# Edit by edit: a minibinder against a DUF2889 domain-containing protein

The target is a DUF2889 domain-containing protein from an unclassified member of the Desulfobulbaceae.

Target sequence: MSIFDKLDKTKIHTRQISTETYVVDEDYLLVEGVLKDDRTKVSRRSTGELISAGTIHHMVIRLLLKLPSLGIEDLEVEIISAPYPDCLETCEVMNGMKGVSISSGFSKKVRSMAGGPRGCAHLVSLLLAMGQAAFQGFWTHESTNTNQDNIYSEERLRFLEGTCWAWRRGGKLQQTLLEKIQL

Starting binder, 68 residues: QNRLRIRHHHRDGEPRVSVRVDAEDGRRPDLEADFTRRDLANADSPVAALGLSPEDEEFLRAALRALR

Modelled complex:
């Protein structure tokens, strides 16, 4: 039982990010990401209007990824709910990600293209989450196709190295993978 | 309530904005339309012809500014 379960607390906001990865055919994966923000109480827009409780952001990004590079072949942004019309003006900037591969450096490219005033912070957050999800979906796809010979490869090390503490340079997992590659 | 859906995508290298208003019963949309740069070049207000609420029209017009 968490020490925080004893607190007398009231939920006022929920953000949900979900992703799903689909095999389309031998050449493509589809990743669908959904971001949804809900408020539980009447609130104000920054411009002062009262708005009812409910969904304030509901946004979807779809990525068609070419295998095995995870290059973004096609991209779609769907807005179901946003608090201001100007939010819709930022969606086209996301199409600049077409042709980019989901690999090391992806997060930097996303922020450089669409970060800050250049885009929508919510769509950027969603796309960044989708990058990690796409990598996990790719690994799942490779592992279920019984292609066991490629499970320990330089390509996998390149995708993983430096992405988290477990995959730090000089860490146990890096060393294990390097040994299995057998240079 | 959130029956308005606005999509930004590219087809054949051309940016597109698609709009859909889903029916309350969920069977088929009350309204669907697609916009390219060409669709907007010769018309003052093709958006007004859709009969959207003023609020929904404002959101669609914001999305369409990306095509200009």
């Amino acid at each position: 039982m968490s020490i925080f379960d004893k607190l007398d607390k009231t939920k006022i906001h929920t953000r949900q990010i979900s992703t799903e990865t689909y095999v389309v055919d031998e050449d493509y994966l589809l990743v669908e990401g959904v971001l949804k923000d809900d408020r539980t109480k009447v609130s104000r827009r920054s411009t002062g209007e009262l708005i009812s409780a409910g969904t304030i952001h509901h946004m979807v990004i779809r990525l068609l990824l070419k295998l095995p590079s995870l290059g973004i072949e096609d991209l779609e942004v769907e807005i179901i709910s946003a608090p201001y019309p100007d939010c819709l003006e930022t969606c086209e900037v996301m199409n600049g990600m077409k042709g980019v591969s989901i690999s090391s450096g992806f997060s930097k490219k996303v922020r450089s293209m669409a970060g800050g005033p250049r885009g929508c912070a919510h769509l950027v957050s969603l796309l960044l989450a989708m990058g990690q999800a796409a990598f996990q979906g790719f690994w799942t796809h490779e592992s279920t196709n019984t292609n066991q010979d490629n499970i320990y490869s330089e390509e996998r090390l390149r995708f993983l190295e430096g992405t988290c503490w477990a995959w730090r340079r000089g860490g146990k997992l890096q060393q294990t993978l390097l040994e299995k590659i057998q240079l | 309530q959130n029956r308005l859906r606005i999509r930004h995508h590219h087809r054949d290298g051309e940016p597109r904005v698609s709009v859909r208003v889903d029916a309350e019963d969920g069977r088929r949309p009350d309204l669907e339309a697609d916009f390219t740069r060409r669709d907007l070049a010769n018309a003052d207000s093709p958006v007004a012809a859709l009969g959207l609420s003023p609020e929904d029209e404002e959101f669609l017009r914001a999305a369409l500014r990306a095509l200009r």

The structures and binding effects described here are all computed, none has been measured, and whether any of these designs really binds is unknown.

## Trial 1: positions 5, 8 and 59

The interaction between the target and the variant with R to N at position 5, H to A at position 8 and F to Y at position 59 was predicted to suffer badly. The starting design stayed as the incumbent. In it, the binder's R5, on the first strand, lay against target E78 and I80. H8, on the same strand, paired backbone to backbone with target V77 and rested its side chain on C91. F59, on the second helix, covered target A82, Y84, P85 and L88. None of the three replacements could be placed reliably in the model. A likely factor is that N and A are much smaller than R and H and left less to hold the strand, but the three edits can't be separated.

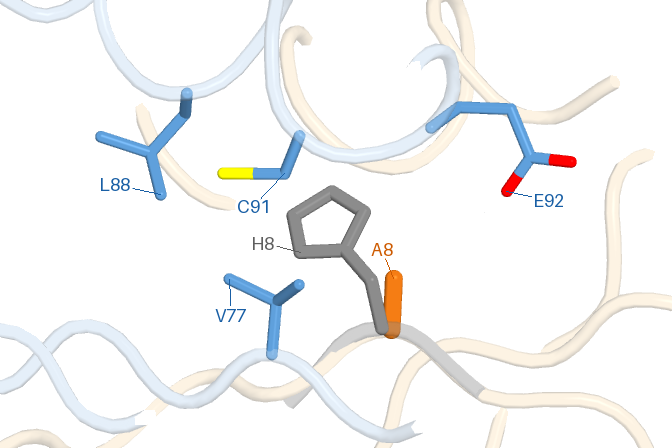
Close-up of H to A at position 8, laid onto the earlier design's pose, with the old side chain in gray, the new one in orange and target residues V77, L88, C91 and E92 in blue. Each close-up shows one of several predicted models, with close polar atoms joined by dashes; some don't hold up in repeat predictions, and the text doesn't count them.

## Trial 2: positions 8 and 59

H to F at position 8 and F to M at position 59 in the binder: likely a better binder than the incumbent, according to the model. Both edits were carried forward. F8 kept the backbone pairing with target V77 that H8 had made, and its side chain now touched V77, L88, C91 and E92 rather than C91 alone. M59 covered the same four target residues as F59. The broader contact at position 8 probably helped, since a greasy aromatic ring suits V77, L88 and C91. Still, the edits arrived together, and some contacts elsewhere shifted too: binder I6 lost its touch on target L88, while R65 and A66 gained contact with E89.

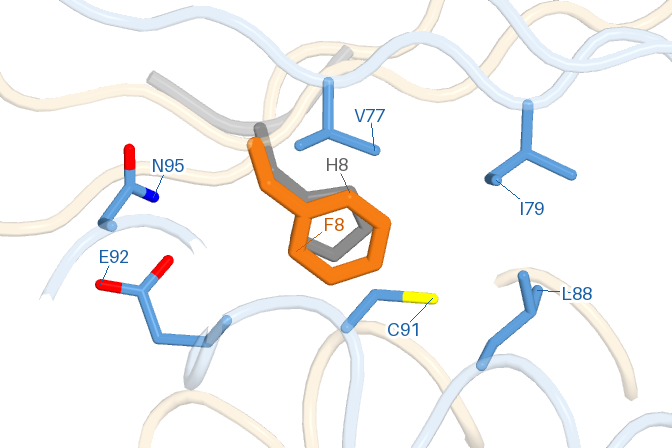
Close-up of H to F at position 8, with target residues V77, I79, L88, C91, E92 and N95.

## Trial 3: positions 55 and 63

For the binder in complex with the target, the variant with E to V at position 55 and A to L at position 63 was predicted to be a strongly affinity-reducing change. The incumbent stood. Both positions are on the second helix. E55 had formed a salt bridge with target R45, and A63 had sat against target L88. V carries no charge, so that salt bridge could not form, and L is bulkier than A. Either could have done the damage. Neither new side chain had a dependable position in the model.

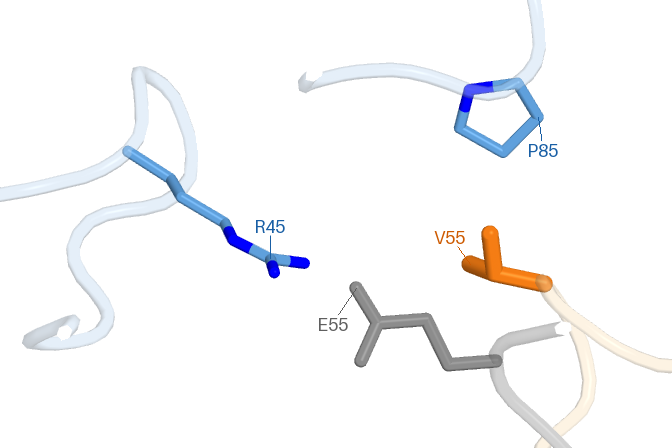
Close-up of E to V at position 55, laid onto the earlier design's pose, with target residues R45 and P85.

## Trial 4: positions 16 and 65

The interaction between the target and the variant with R to N at position 16 and R to F at position 65 was predicted to suffer severely, so neither edit was kept. R16, on the second strand, had only grazed target E92. R65, on the second helix, had done more, resting on target E89 and forming a salt bridge with it. F is uncharged and could not replace that salt bridge, which is the likelier source of the loss, though the pairing of edits leaves this unproven. The model offered no trustworthy placement for N16 or F65.

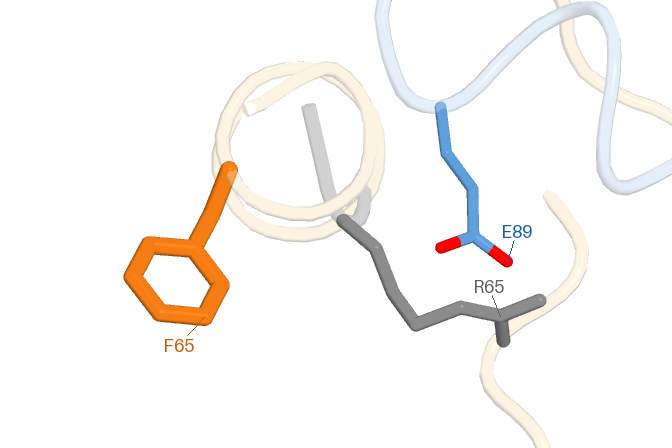
Close-up of R to F at position 65, laid onto the earlier design's pose, with target residue E89.

## Trial 5: position 62

A to F at position 62 in the binder: likely a far poorer binder than the incumbent, by the model's estimate. A62 stayed. This small residue on the second helix had sat directly against target P85. F is far larger, and the probable problem was a lack of room for it between the helix and the target. Its modelled position was too uncertain to describe any new contact. As the only edit in the trial, it can be held responsible for the predicted drop.

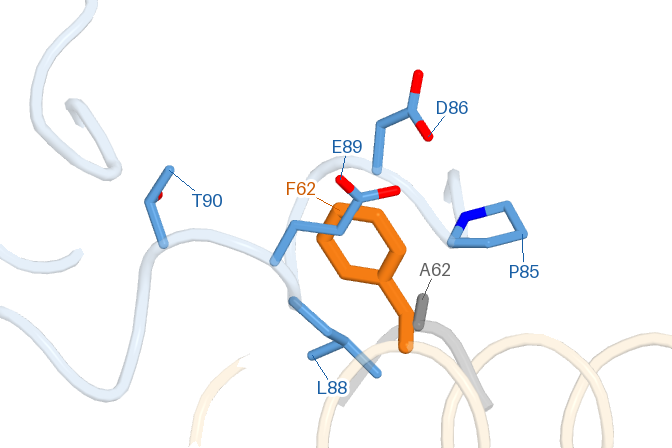
Close-up of A to F at position 62, laid onto the earlier design's pose, with target residues P85, D86, L88, E89 and T90.

## Trial 6: positions 8 and 59

For the binder in complex with the target, the variant with F to R at position 8 and M to Q at position 59 was predicted to be a strongly affinity-reducing change. The incumbent kept F8 and M59. Those two side chains had covered target V77, L88, C91 and E92 from the strand, and A82, Y84, P85 and L88 from the helix. Both edits put polar groups where the binder had offered greasy ones, which probably cost contact with a largely nonpolar surface. Neither R8 nor Q59 settled into a position the model could support, and their shares can't be told apart.

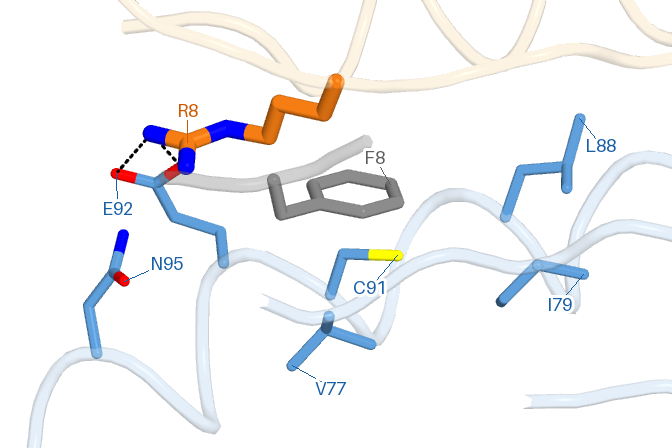
Close-up of F to R at position 8, with target residues V77, I79, L88, C91, E92 and N95.

## Trial 7: position 8

The interaction between the target and the variant with F to Y at position 8 was predicted to suffer heavily. F8 was retained. Y has the same aromatic ring as F plus one hydroxyl group, and this was the only edit, so the comparison is unusually clean. F8 had been lying against target V77, L88, C91 and E92. The added polar group may have fitted poorly in such greasy surroundings. With no reliable pose for Y8, that remains an inference.

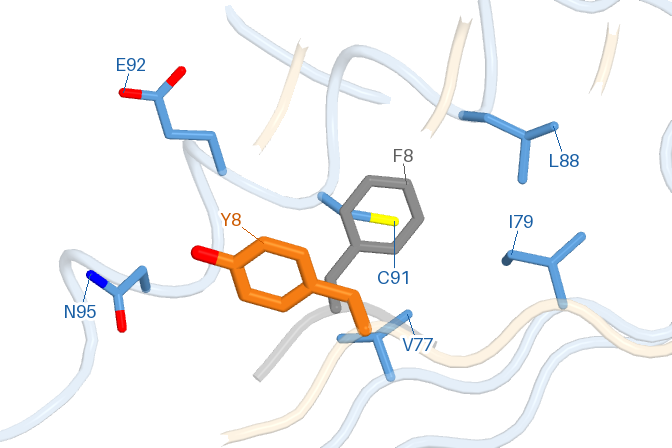
Close-up of F to Y at position 8, with target residues V77, I79, L88, C91, E92 and N95.

## Trial 8: positions 8 and 62

F to K at position 8 and A to P at position 62 in the binder: likely a much poorer binder than the incumbent, as modelled. Neither edit was carried forward. K8 would have put a charged, flexible chain where F8 had touched target V77, L88, C91 and E92. P62 would have replaced the small A that met target P85, and P is generally disruptive within a helix. Each is a plausible cause, and the trial doesn't say which mattered more. No firm contacts could be assigned to either residue.

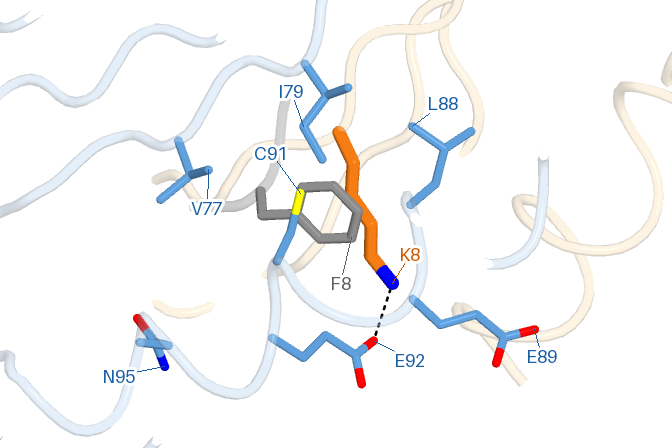
Close-up of F to K at position 8, with target residues V77, I79, L88, E89, C91, E92 and N95.

## Trial 9: positions 6 and 9

For the binder in complex with the target, the variant with I to M at position 6 and H to L at position 9 was predicted to be a strongly affinity-reducing change, and the incumbent remained in place. Both residues are on the first strand. I6 had paired backbone to backbone with target I79, while H9 had made only slight contact with target L75, E76, E92 and N95. Swapping H for L removed a polar side chain near acidic E76 and E92, which may have counted against it. The old contacts were too modest to explain so large a drop, and the new ones were not resolved.

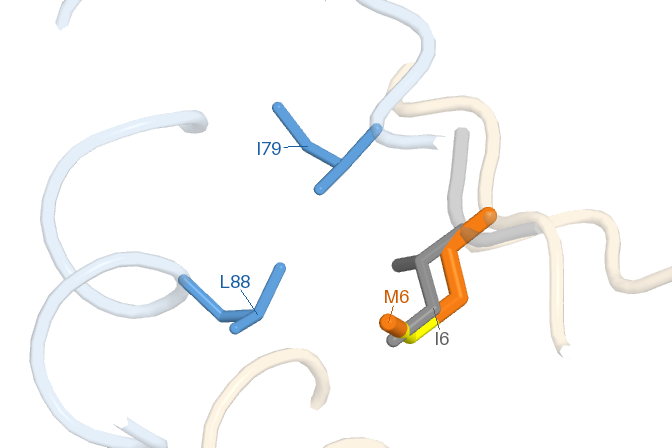
Close-up of I to M at position 6, with target residues I79 and L88.

## Trial 10: position 58

The interaction between the target and the variant with E to D at position 58 was predicted to suffer greatly, so E58 was kept. E58, on the second helix, had rested on target P85. D has the same charge but is one carbon shorter, and in the model it hardly reached P85. The neighboring salt bridge between binder E55 and target R45 also disappeared, although position 55 had not been edited. Length, rather than charge, seems to have been what the edit took away.

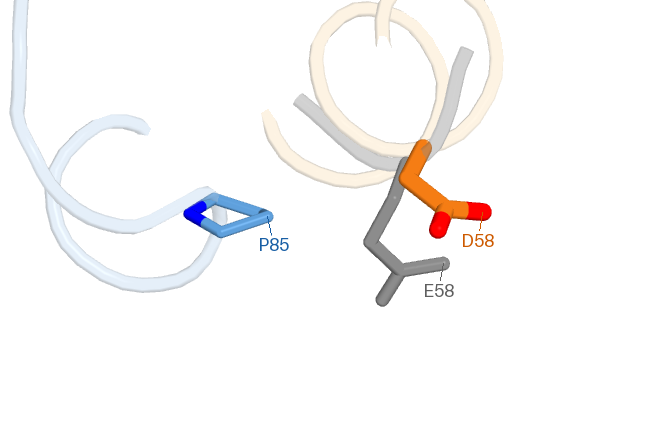
Close-up of E to D at position 58, with target residue P85.

## Trial 11: positions 58 and 62

E to Y at position 58 and A to K at position 62 in the binder: likely a far poorer binder than the incumbent, on the model's reckoning. Neither was adopted. E58 and A62 had both been in contact with target P85, so this trial changed two neighbors on the same patch. Y and K are each bulkier than what they replaced, and crowding around P85 is a reasonable guess. The model could not fix either side chain in place, and it didn't separate their effects.

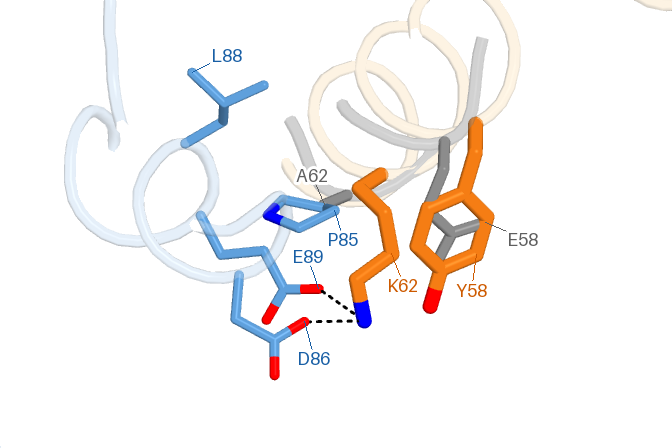
Close-up of A to K at position 62 and E to Y at position 58, with target residues P85, D86, L88 and E89.

## Trial 12: position 66

For the binder in complex with the target, the variant with A to Q at position 66 was predicted to be an affinity-neutral change. With no clear gain, the incumbent kept A66. That A, near the end of the second helix, had touched target E89. The side chain of Q66 made hydrogen bonds to the backbone of target L88, C91 and E92, and lay against E89 and E92. Elsewhere, binder I6 and H9 gained contact with target L88 and E76, while R65 lost its packing against E89. The new hydrogen bonds were perhaps offset by the cost of pinning down a flexible side chain.

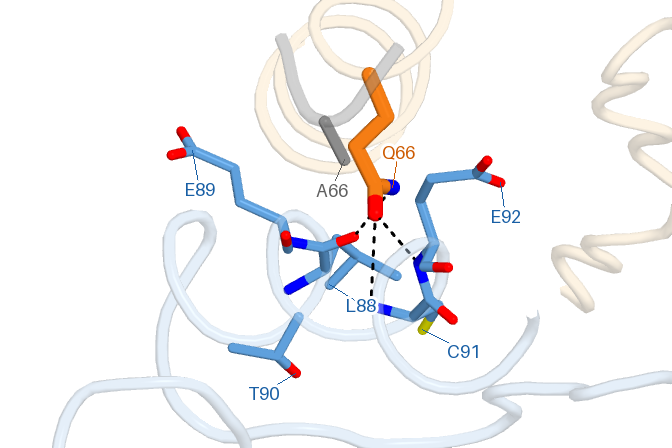
Close-up of A to Q at position 66, with target residues L88, E89, T90, C91 and E92.

## Trial 13: position 62

The interaction between the target and the variant with A to I at position 62 was predicted to suffer sharply. A62 held its place. I is greasy like A and smaller than F, yet this single edit also fared very badly. Next to target P85, the extra bulk probably had nowhere to go. The model gave no secure placement for I62, so a specific clash can't be named.

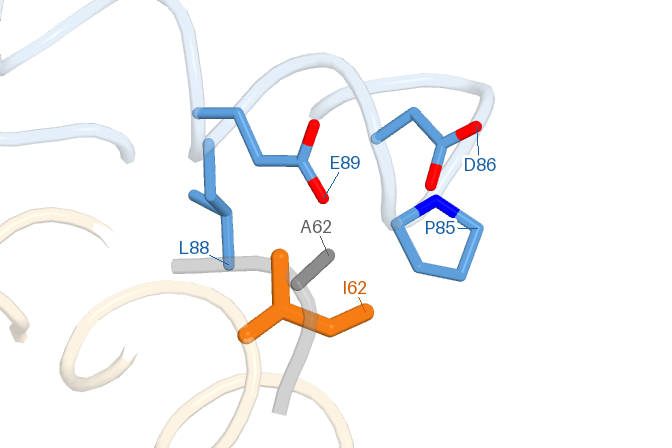
Close-up of A to I at position 62, with target residues P85, D86, L88 and E89.

## Trial 14: position 19

V to A at position 19 in the binder: likely a better binder than the incumbent, the model suggested. A19 was carried forward. Position 19 is on the second strand and had no lasting contact with the target before or after the edit. Binder H9 gained contact with target E76, and R65 lost its packing against E89. Those small shifts don't account for the result. An effect within the binder itself is possible, but the contacts can't show it.

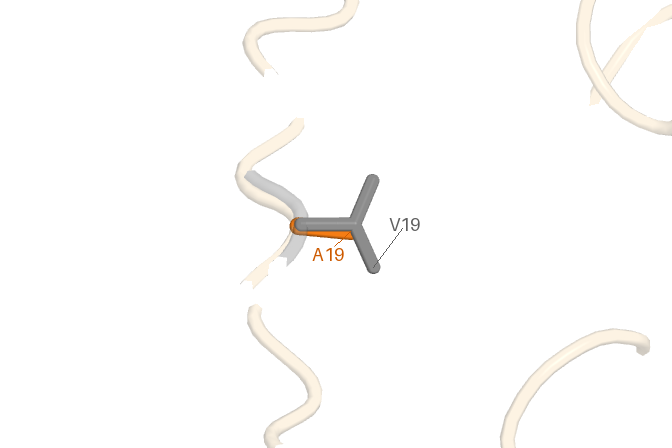
Close-up of V to A at position 19, with no target residue close enough to be drawn.

## Trial 15: positions 58, 59 and 65

For the binder in complex with the target, the variant with E to K at position 58, M to V at position 59 and R to Y at position 65 was predicted to be a strongly affinity-reducing change. All three edits were dropped. In the incumbent, E58 touched target P85, M59 covered Y84 and P85, and R65 held a salt bridge with E89. Y65 could not have kept that salt bridge, and V is shorter than M. With three helix positions altered at once and none modelled reliably, the blame can't be divided.

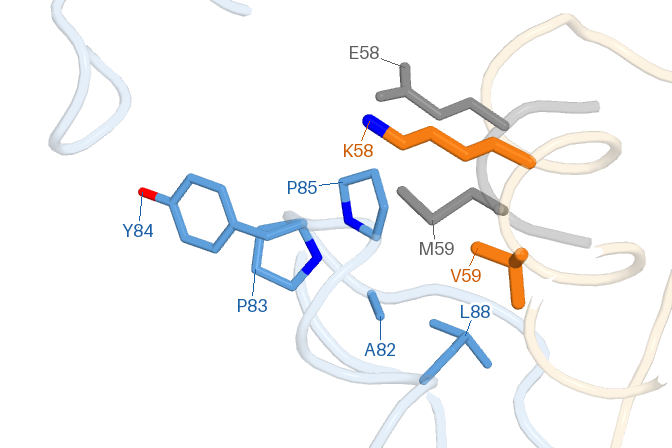
Close-up of M to V at position 59 and E to K at position 58, laid onto the earlier design's pose, with target residues A82, P83, Y84, P85 and L88.

## Trial 16: positions 7 and 66

The interaction between the target and the variant with R to G at position 7 and A to L at position 66 was predicted to suffer badly, leaving the incumbent unchanged. R7, on the first strand, had lain along target E76 and E78 with a salt bridge to E78, despite having the like-charged R62 of the target nearby. G has no side chain to offer those acids, a probable part of the loss. L66 was also bulkier than the A that had touched target E89, so the cause stays shared. Neither replacement had a well-supported position.

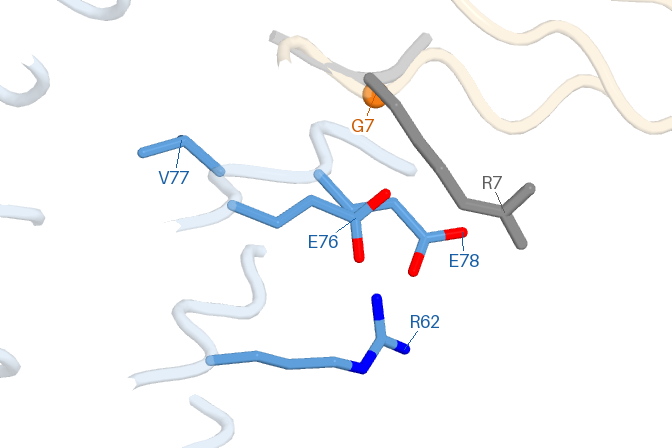
Close-up of R to G at position 7, with target residues R62, E76, V77 and E78.

## Trial 17: positions 2, 3 and 24

N to D at position 2, R to Q at position 3 and E to R at position 24 in the binder: likely a better binder than the incumbent, in the model's view. All three were carried forward. R3 had made no steady contact, whereas the side chain of Q3 formed a hydrogen bond to the backbone of target I80 and lay against that residue. Binder R7 also gained a salt bridge with target E76. Positions 2 and 24 stayed clear of the target throughout. Q3 is the visible candidate for the gain, but the trial didn't isolate it.

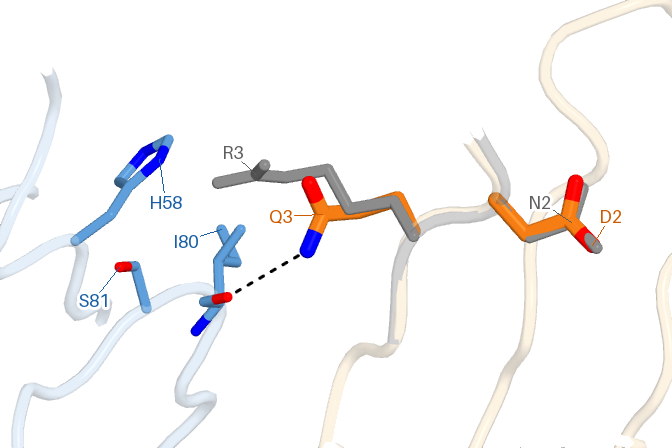
Close-up of R to Q at position 3 and N to D at position 2, with target residues H58, I80 and S81.

## Trial 18: positions 3, 5 and 7

For the binder in complex with the target, the variant with Q to L at position 3, R to Y at position 5 and R to I at position 7 was predicted to be a strongly affinity-reducing change. The incumbent kept Q3, R5 and R7. Those residues had given the first strand a hydrogen bond to the backbone of I80, contact with E78 and I80, and a salt bridge with E76, all on the target. The edits removed two positive charges facing an acidic stretch, which likely hurt. No new contacts could be assigned, nor could the three effects be separated.

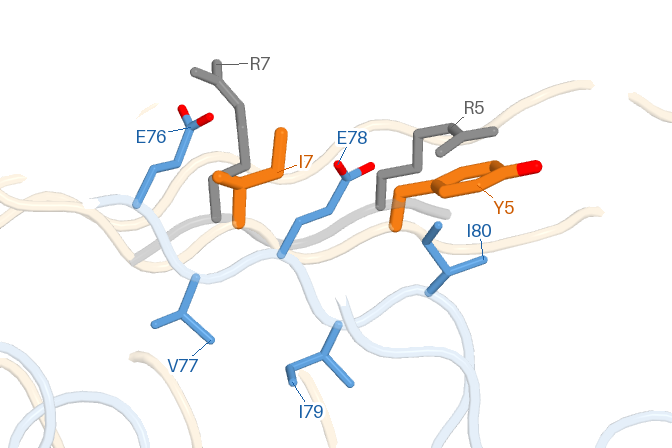
Close-up of R to I at position 7 and R to Y at position 5, with target residues E76, V77, E78, I79 and I80.

## What this target wants from a binder

The overall best was the design from trial 17, predicted to be far better than the start. It carried D2, Q3, F8, A19, R24 and M59.

Final binder sequence: QDQLRIRFHHRDGEPRVSARVDARDGRRPDLEADFTRRDLANADSPVAALGLSPEDEEMLRAALRALR

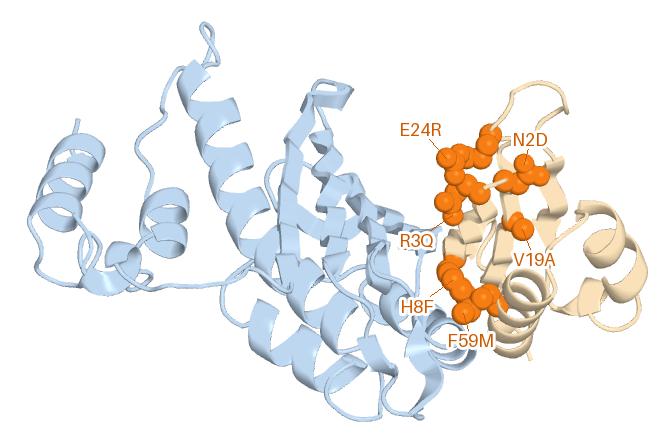
The whole final complex, with the target in pale blue, the binder in pale orange and the side chains that differ from the start as orange spheres.

The predictions favor a first strand that pairs with target V77 and I79 and places F at position 8, against V77, L88, C91 and E92. Y failed there on its own, and A, R and K failed in company. Around it, they favor R at positions 5 and 7, facing target E78 and E76, and probably Q at position 3.

On the second helix, position 62 should stay small: F and I each failed alone beside target P85. Position 58 wants the full length of E, since D alone fell short. M suited position 59, while Y, Q and V appeared only in failing combinations. Keeping E55 opposite target R45 and R65 opposite target E89 looks sensible, though neither was tested alone. Position 66 tolerated Q without gaining from it.

What to avoid, then, is bulk against P85, polar or charged groups at position 8, and the loss of charges that meet a partner on the target. The gain from V to A at position 19 is a reminder that some useful edits lie away from the interface, where contacts can't explain them.